Substitutions in a nanobody directed at a DsrE family protein

The target was a DsrE family protein from Weissella soli, possibly a single domain of it: MDVIFHIDETIKWPTVLSNLKHMNEWYKQTGTTGTIELLINGEAVEQAMKASDVNFTEMIDRNIKIAVCQNSLDQRQIAKEDLKDAVSLVVPSGVVELAIKQQQGYSYIKP

The starting nanobody, numbered sequentially along its chain, was: DVQLVESGGGLVQPGGSLRLSCAASESISSIFFLAWYRQGPGEQRELVAVIFRRGRTSYADSVKGRFTISRDNAKNMVYLLMSNLRPEDTAVYYCNRDDDGPWGQGTQVTVSS

In silico complex, binder last:
Amino acid sequence: MDVIFHIDETIKWPTVLSNLKHMNEWYKQTGTTGTIELLINGEAVEQAMKASDVNFTEMIDRNIKIAVCQNSLDQRQIAKEDLKDAVSLVVPSGVVELAIKQQQGYSYIKP
Amino acid sequence: DVQLVESGGGLVQPGGSLRLSCAASESISSIFFLAWYRQGPGEQRELVAVIFRRGRTSYADSVKGRFTISRDNAKNMVYLLMSNLRPEDTAVYYCNRDDDGPWGQGTQVTVSS
């Protein structure tokens, strides 16, 4: 089972982090395999910066794929080298990534 | 485990102010985020304000410019200063470090003329 979580507002980090934790636990408890991706766009890309307060390594299981929207970075003048090492990839457009993954059969979850 | 106890609620007129307090049973200095939530009559609980470990804050649109979250690590306290209160702000307010609980009893805020 493949899922893509979406965060685009900073206020949502507590909810998204909790939901990622529960989904990952459910995968382990049930033996479910597949990809859990977190797509970050909008203002939420600010927490993907090395300088931010959110510690991805401690708060997000390393099996979770973290994708960041390039357009959102450009709008905020954030350079790729300023992103946390835990970020798995930078996609050209967050909305296109969401569409592609849903076309591939990913379940879309926006908490 | 860490217990969070809310206080400071009450009855206030529209346009008024209240400061809510959240007392932690243990040190909060290492907690990555602390947040205030509220639940109005017949509504789902919503997150209204979050403060991260290094002091960055974020707010729901419905309270931006009126509410201020803060933390005092030395006193193990989190505060919510609510200004220019509206009837829509009537709710039980909860402080939490995890969106899924456990939840305390909360503190009732009632905004009524």
């Amino acid at each position: 089972m493949d899922v893509i979580f979406h965060i685009d507002e900073t206020i949502k980090w507590p909810t998204v982090l909790s939901n990622l934790k529960h989904m990952n636990e459910w995968y382990k408890q049930t033996g479910t395999t597949g990809t859990i991706e977190l797509l970050i766009n909008g203002e939420a890309v600010e927490q993907a910066m090395k300088a931010s307060d959110v510690n991805f390594t401690e708060m997000i299981d390393r099996n979770i794929k973290i994708a960041v929207c390039q357009n959102s970075l450009d709008q905020r003048q954030i350079a790729k080298e300023d992103l946390k090492d835990a970020v798995s990839l930078v996609v050209p457009s967050g909305v296109v990534e969401l569409a592609i993954k849903q076309q591939q059969g990913y379940s879309y979850i926006k908490p | 485990d860490v217990q969070l106890v809310e206080s400071g609620g009450g009855l206030v007129q529209p346009g008024g102010s209240l400061r809510l307090s959240c007392a932690a049973s243990e040190s909060i200095s290492s907690i990555f985020f602390l947040a205030w939530y509220r639940q109005g009559p017949g509504e789902q609980r919503e997150l209204v304000a979050v403060i991260f470990r290094r002091g960055r804050t974020s707010y729901a649109d419905s309270v931006k410019g009126r509410f201020t979250i803060s933390r005092d690590n030395a006193k193990n306290m989190v505060y919510l200063l609510m200004s220019n209160l509206r009837p829509e702000d009537t709710a039980v307010y909860y402080c939490n470090r995890d969106d899924d609980g456990p939840w305390g009893q909360g503190t009732q805020v009632t905004v009524s003329s």

Every structure and binding outcome described here was predicted, and nothing was measured.

In the first step, R to Q at position 53 was predicted to harm binding. This CDR2 arginine had only grazed target D53, yet with glutamine the complex could not be modelled reliably. Its charge may have mattered near the aspartate, although so slight a contact explained little. The starting design remained the parent.

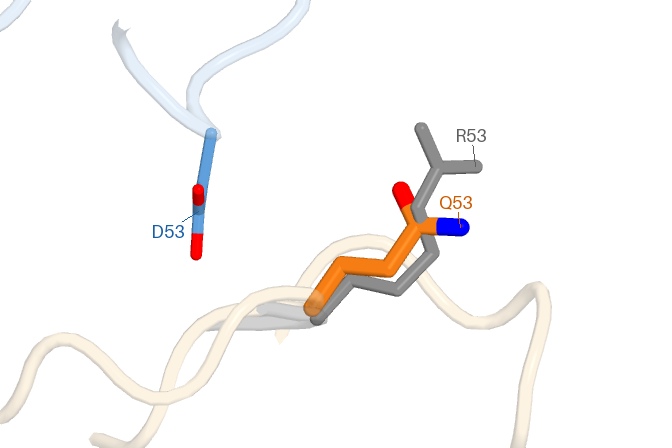
R to Q at binder position 53 beside target D53, with the old side chain gray, the new one orange and target residues blue. Each close-up shows one of several predicted models, with close polar atoms joined by dashes; the text follows the consensus of the predictions, so the two can differ.

Introduced together, R to S at position 53 and S to R at position 58 impaired predicted binding. Binder S58, in CDR2, had rested against target T10 and I11 and hydrogen-bonded to the I11 backbone. The variant had no dependable pose and was dropped. Arginine may have crowded that site, but losing binder R53 could also have been responsible.

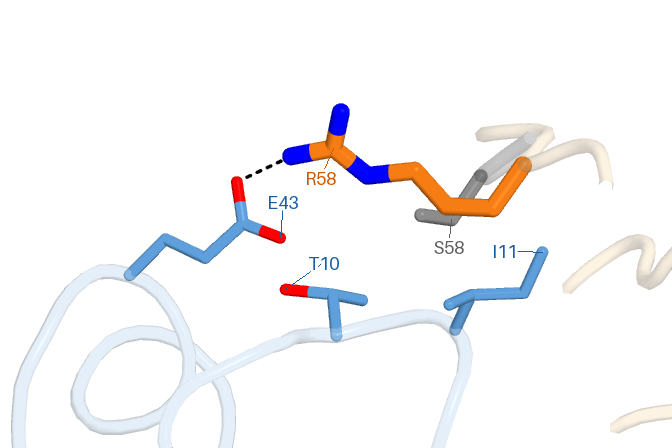
S to R at binder position 58, with target T10, I11 and E43.

Computed affinity following D to G at position 100 was lower. This CDR3 aspartate had packed against target H22 and formed a hydrogen bond with it. Glycine offered no side chain for either role, which probably explained why a convincing complex no longer formed. The aspartate was retained.

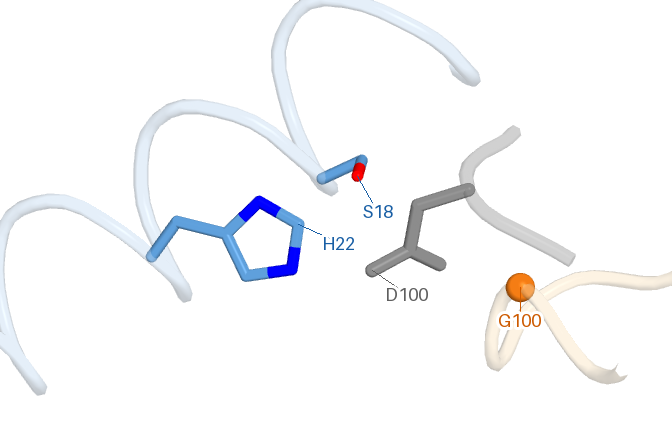
D to G at binder position 100, overlaid on the earlier design's pose, with target S18 and H22.

The next substitution, F to D at position 32, improved predicted affinity. The CDR1 phenylalanine had lain against target N55, E58 and M59, whereas aspartate only brushed target D53 and N55. Reduced contact did not readily explain the gain, though a small polar residue may have suited this largely polar patch. The variant became the parent.

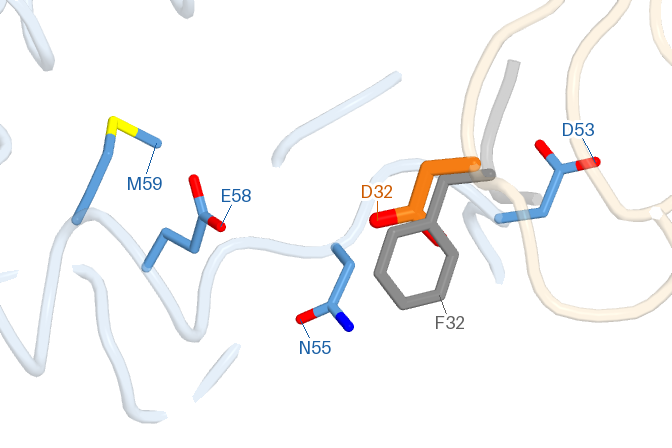
F to D at binder position 32, with target D53, N55, E58 and M59.

For modelled binding, S to A at position 58 was beneficial and was carried forward. In the parent, the serine packed against target I11 but no longer made its hydrogen bond. Alanine reached both target T10 and I11, suggesting that a methyl group suited their nonpolar surfaces better than a hydroxyl. Binder R54 also gained a hydrogen bond to the backbone of target A51.

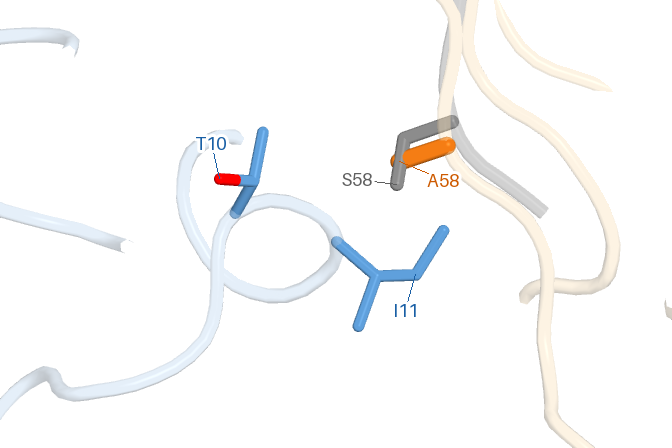
S to A at binder position 58, with target T10 and I11.

The predicted outcome of F to R at position 52 with R to P at position 54 was a large loss. In CDR2, F52 had packed against target T10, W13, D53 and V54, while R54 made a salt bridge and a backbone hydrogen bond with target D53. Arginine brought charge to a partly hydrophobic site, and proline lacked both a charge and a backbone NH. Either could have explained the failure to dock reliably, and neither was kept.

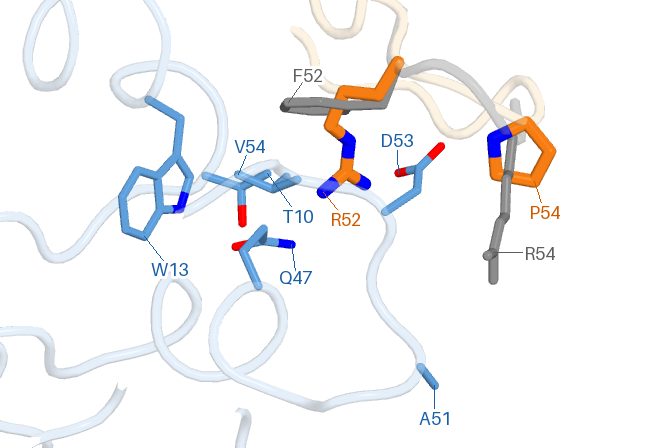
F to R at binder position 52 and R to P at 54, with target T10, W13, Q47, A51, D53 and V54.

Combining F to Q at position 52 with G to T at position 55 was very harmful to predicted binding. No trustworthy pose emerged, and the parent stood. Glutamine removed the aromatic surface, while threonine may have strained CDR2 where glycine had lightly touched target D53. The two effects could not be separated.

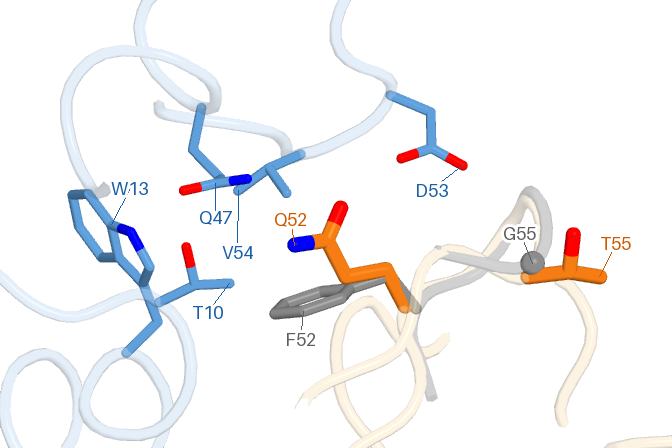
F to Q at binder position 52 and G to T at 55, with target T10, W13, Q47, D53 and V54.

When introduced together, F to L at position 33 and R to F at position 56 severely impaired computed binding. F33, in CDR1, had rested on target P14, and R56, in CDR2, had formed a salt bridge with target E46. The variant could not be placed with confidence and was discarded. Losing one ring or accommodating the other might have been the cause.

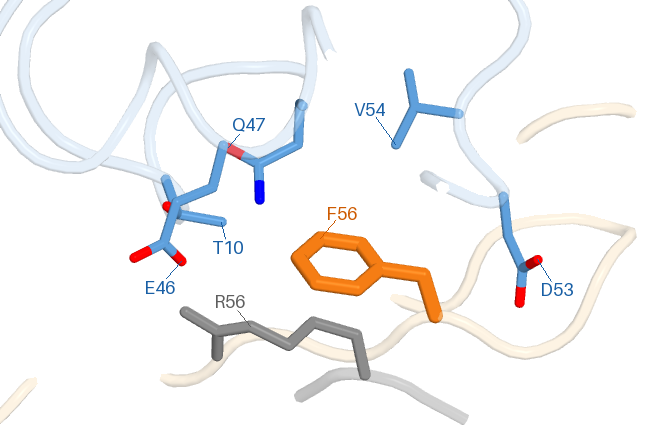
R to F at binder position 56, with target T10, E46, Q47, D53 and V54.

Predicted affinity following R to K at position 54 was essentially unchanged. Lysine still packed against target D53, but lost the salt bridge and the hydrogen bonds to target A51 and D53. Those bonds apparently added little overall. The parent kept its arginine.

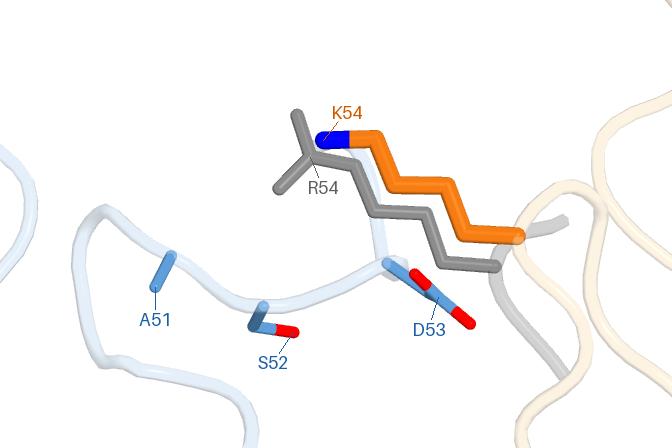
R to K at binder position 54, with target A51, S52 and D53.

Changing D to E at position 99 left expected affinity about as it was. The CDR3 aspartate had packed against target T15, and the longer glutamate added a hydrogen bond to it. That bond may merely have replaced one to water. The substitution was not adopted.

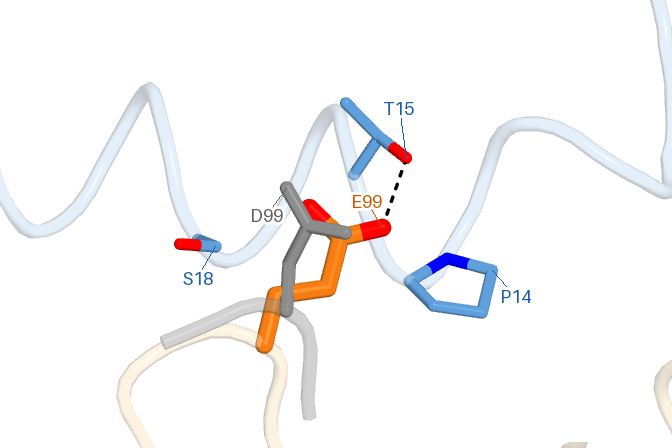
D to E at binder position 99, with target P14, T15 and S18.

For predicted binding, R to L at position 56 with D to G at position 98 was beneficial, giving a new parent. Leucine gave up the salt bridge to target E46, but packed against target D53 and made a backbone hydrogen bond to it. Position 98, in CDR3, had no persistent contact before or after. Binder D32 gained a hydrogen bond to target N55, binder V50 shifted from target I11 to P14, and binder F52 left target T10 and W13. The interface seemed to have resettled, and neither substitution could be credited alone.

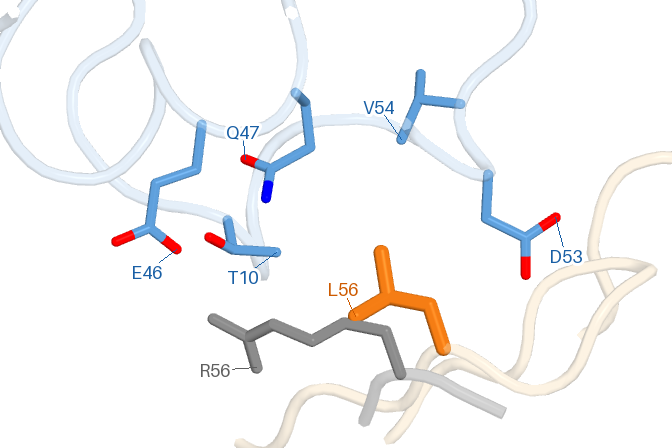
R to L at binder position 56, with target T10, E46, Q47, D53 and V54.

The modelled result of R to G at position 54 with L to M at position 56 was a loss. Glycine barely reached target D53 and gave up the arginine's bonds to it and to the target S52 backbone. Methionine preserved the backbone bond to target D53 but packed against target Q47 instead, and binder F52 also lost contact with that aspartate. Thinner packing around target D53 was a plausible cause, and the pair was rejected.

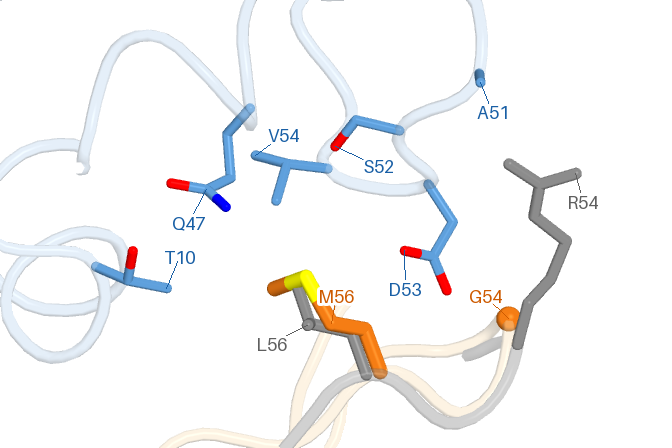
R to G at binder position 54 and L to M at 56, with target T10, Q47, A51, S52, D53 and V54.

Pairing F to L at position 52 with L to Q at position 56 did great harm to predicted binding. Leucine 52 preserved packing on target D53 and V54, but glutamine 56 only skimmed target T10, Q47 and D53, losing the backbone bond. Binder F33 and V50 gained hydrophobic contacts, while binder D32 lost target N55. The new contacts evidently did not compensate, and the parent was retained.

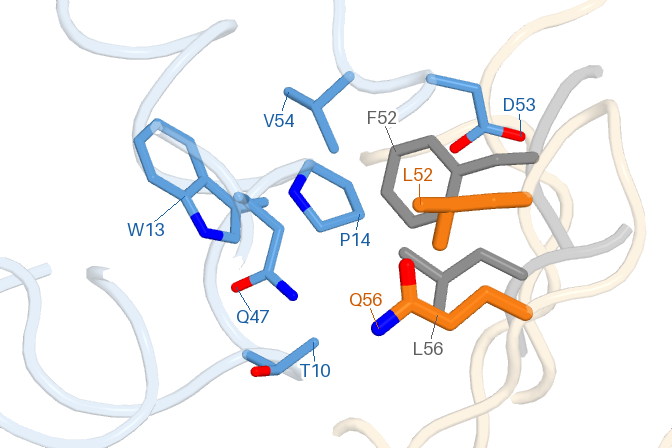
F to L at binder position 52 and L to Q at 56, with target T10, W13, P14, Q47, D53 and V54.

Introducing L to K at position 56 and Y to H at position 59 sharply impaired computed binding. Lysine restored the salt bridge to target E46 at the expense of contact with target D53. Histidine, like the CDR2 tyrosine before it, scarcely touched target I11. Hydrogen bonds from binder D32 to target N55 and from binder R54 to target S52 also disappeared. The salt bridge appeared a poor exchange, although histidine may have contributed, and both substitutions were dropped.

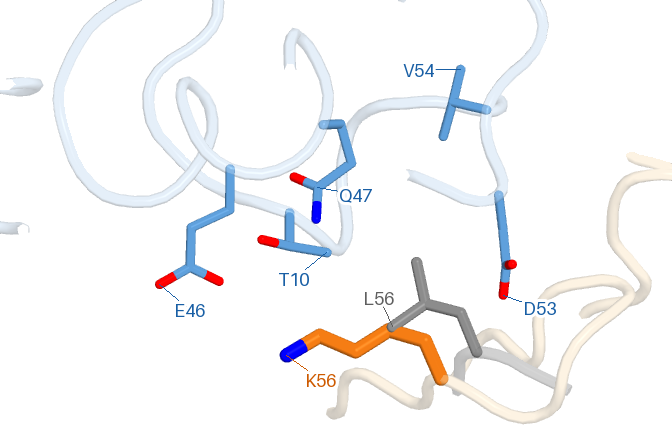
L to K at binder position 56, with target T10, E46, Q47, D53 and V54.

Predicted affinity following R to K at position 54, now in the newer parent, was little changed. Lysine kept the packing and backbone bond with target D53, but lost the salt bridge and the bond to target S52. A long basic side chain again seemed sufficient, and arginine stayed.

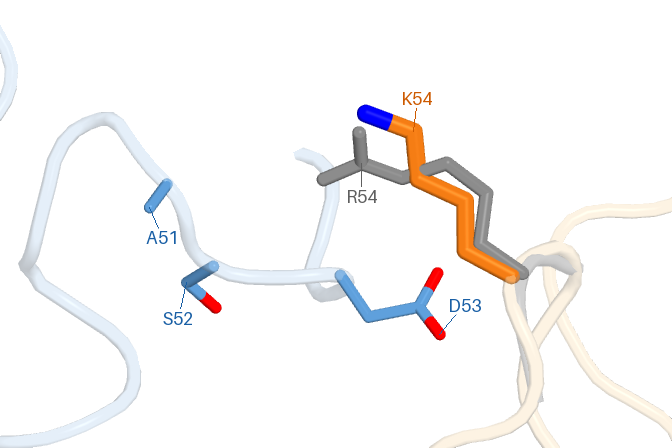
R to K at binder position 54, with target A51, S52 and D53.

Substituting F to L at position 52 and D to Y at position 99 greatly weakened expected affinity. Binder F52 had packed against target D53 and V54, whereas binder D99 had no lasting contact in this parent. The variant lacked a credible pose and was set aside. Suspicion fell on the lost phenylalanine, though the bulky tyrosine could also have interfered.

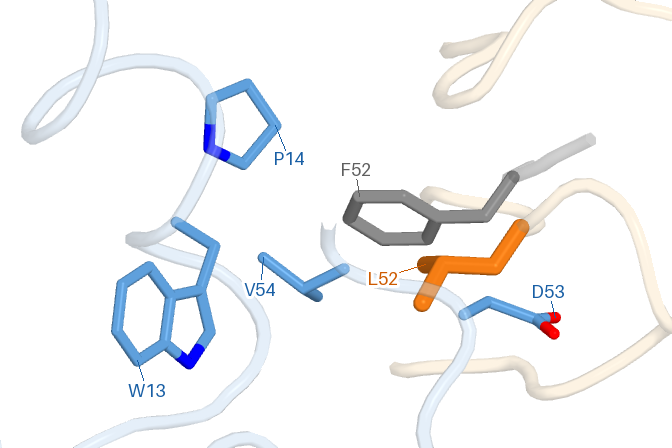
F to L at binder position 52, with target W13, P14, D53 and V54.

For modelled binding, Y to F at position 59 with G to A at position 101 was beneficial, and both were kept. Position 59 still barely met target I11, and position 101, in CDR3, made no stable contact with either residue. Binder F52 gained packing against target P14. The benefit was possibly indirect, through loop shape, and could not be assigned to one substitution.

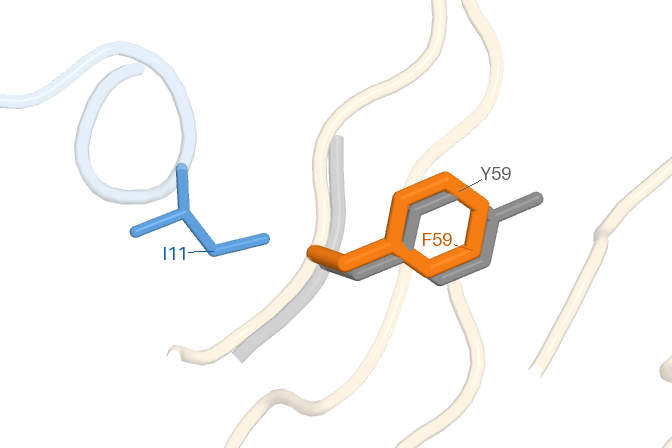
Y to F at binder position 59, with target I11.

This variant was the best overall, with a confidently modelled interface and much better predicted binding than the start. It carried D32, L56, A58, G98, F59 and A101: DVQLVESGGGLVQPGGSLRLSCAASESISSIDFLAWYRQGPGEQRELVAVIFRRGLTAFADSVKGRFTISRDNAKNMVYLLMSNLRPEDTAVYYCNRGDDAPWGQGTQVTVSS

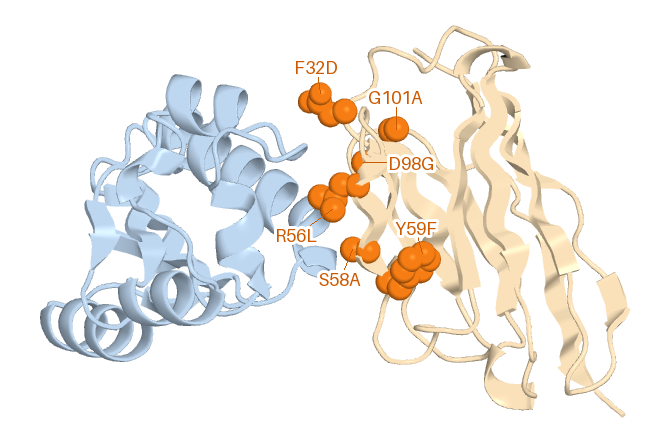
The final complex, with the target pale blue, the binder pale orange and side chains differing from the start as orange spheres.

The predictions favored nonpolar cover for the target's helical T10, I11 and P14, supplied by binder F33, L47, V50, F52 and a small A58. Every variant lacking F52 fared much worse, although each carried a second substitution. At the target loop around D53, they favored backbone hydrogen bonds from binder positions 54 to 56, with arginine or lysine at 54 and leucine at 56. Polar residues completed the interface: binder D32 bonded to target N55, binder D99 to target S18, and binder D100 to target K21 and H22. Glutamate was tolerated at 99.

The predictions argued against removing binder R53 or D100, or keeping phenylalanine at 32. Less certainly, because the evidence came from paired substitutions, they disfavored glycine or proline at 54, threonine at 55, arginine at 58, and trading contact with target D53 for a salt bridge to target E46.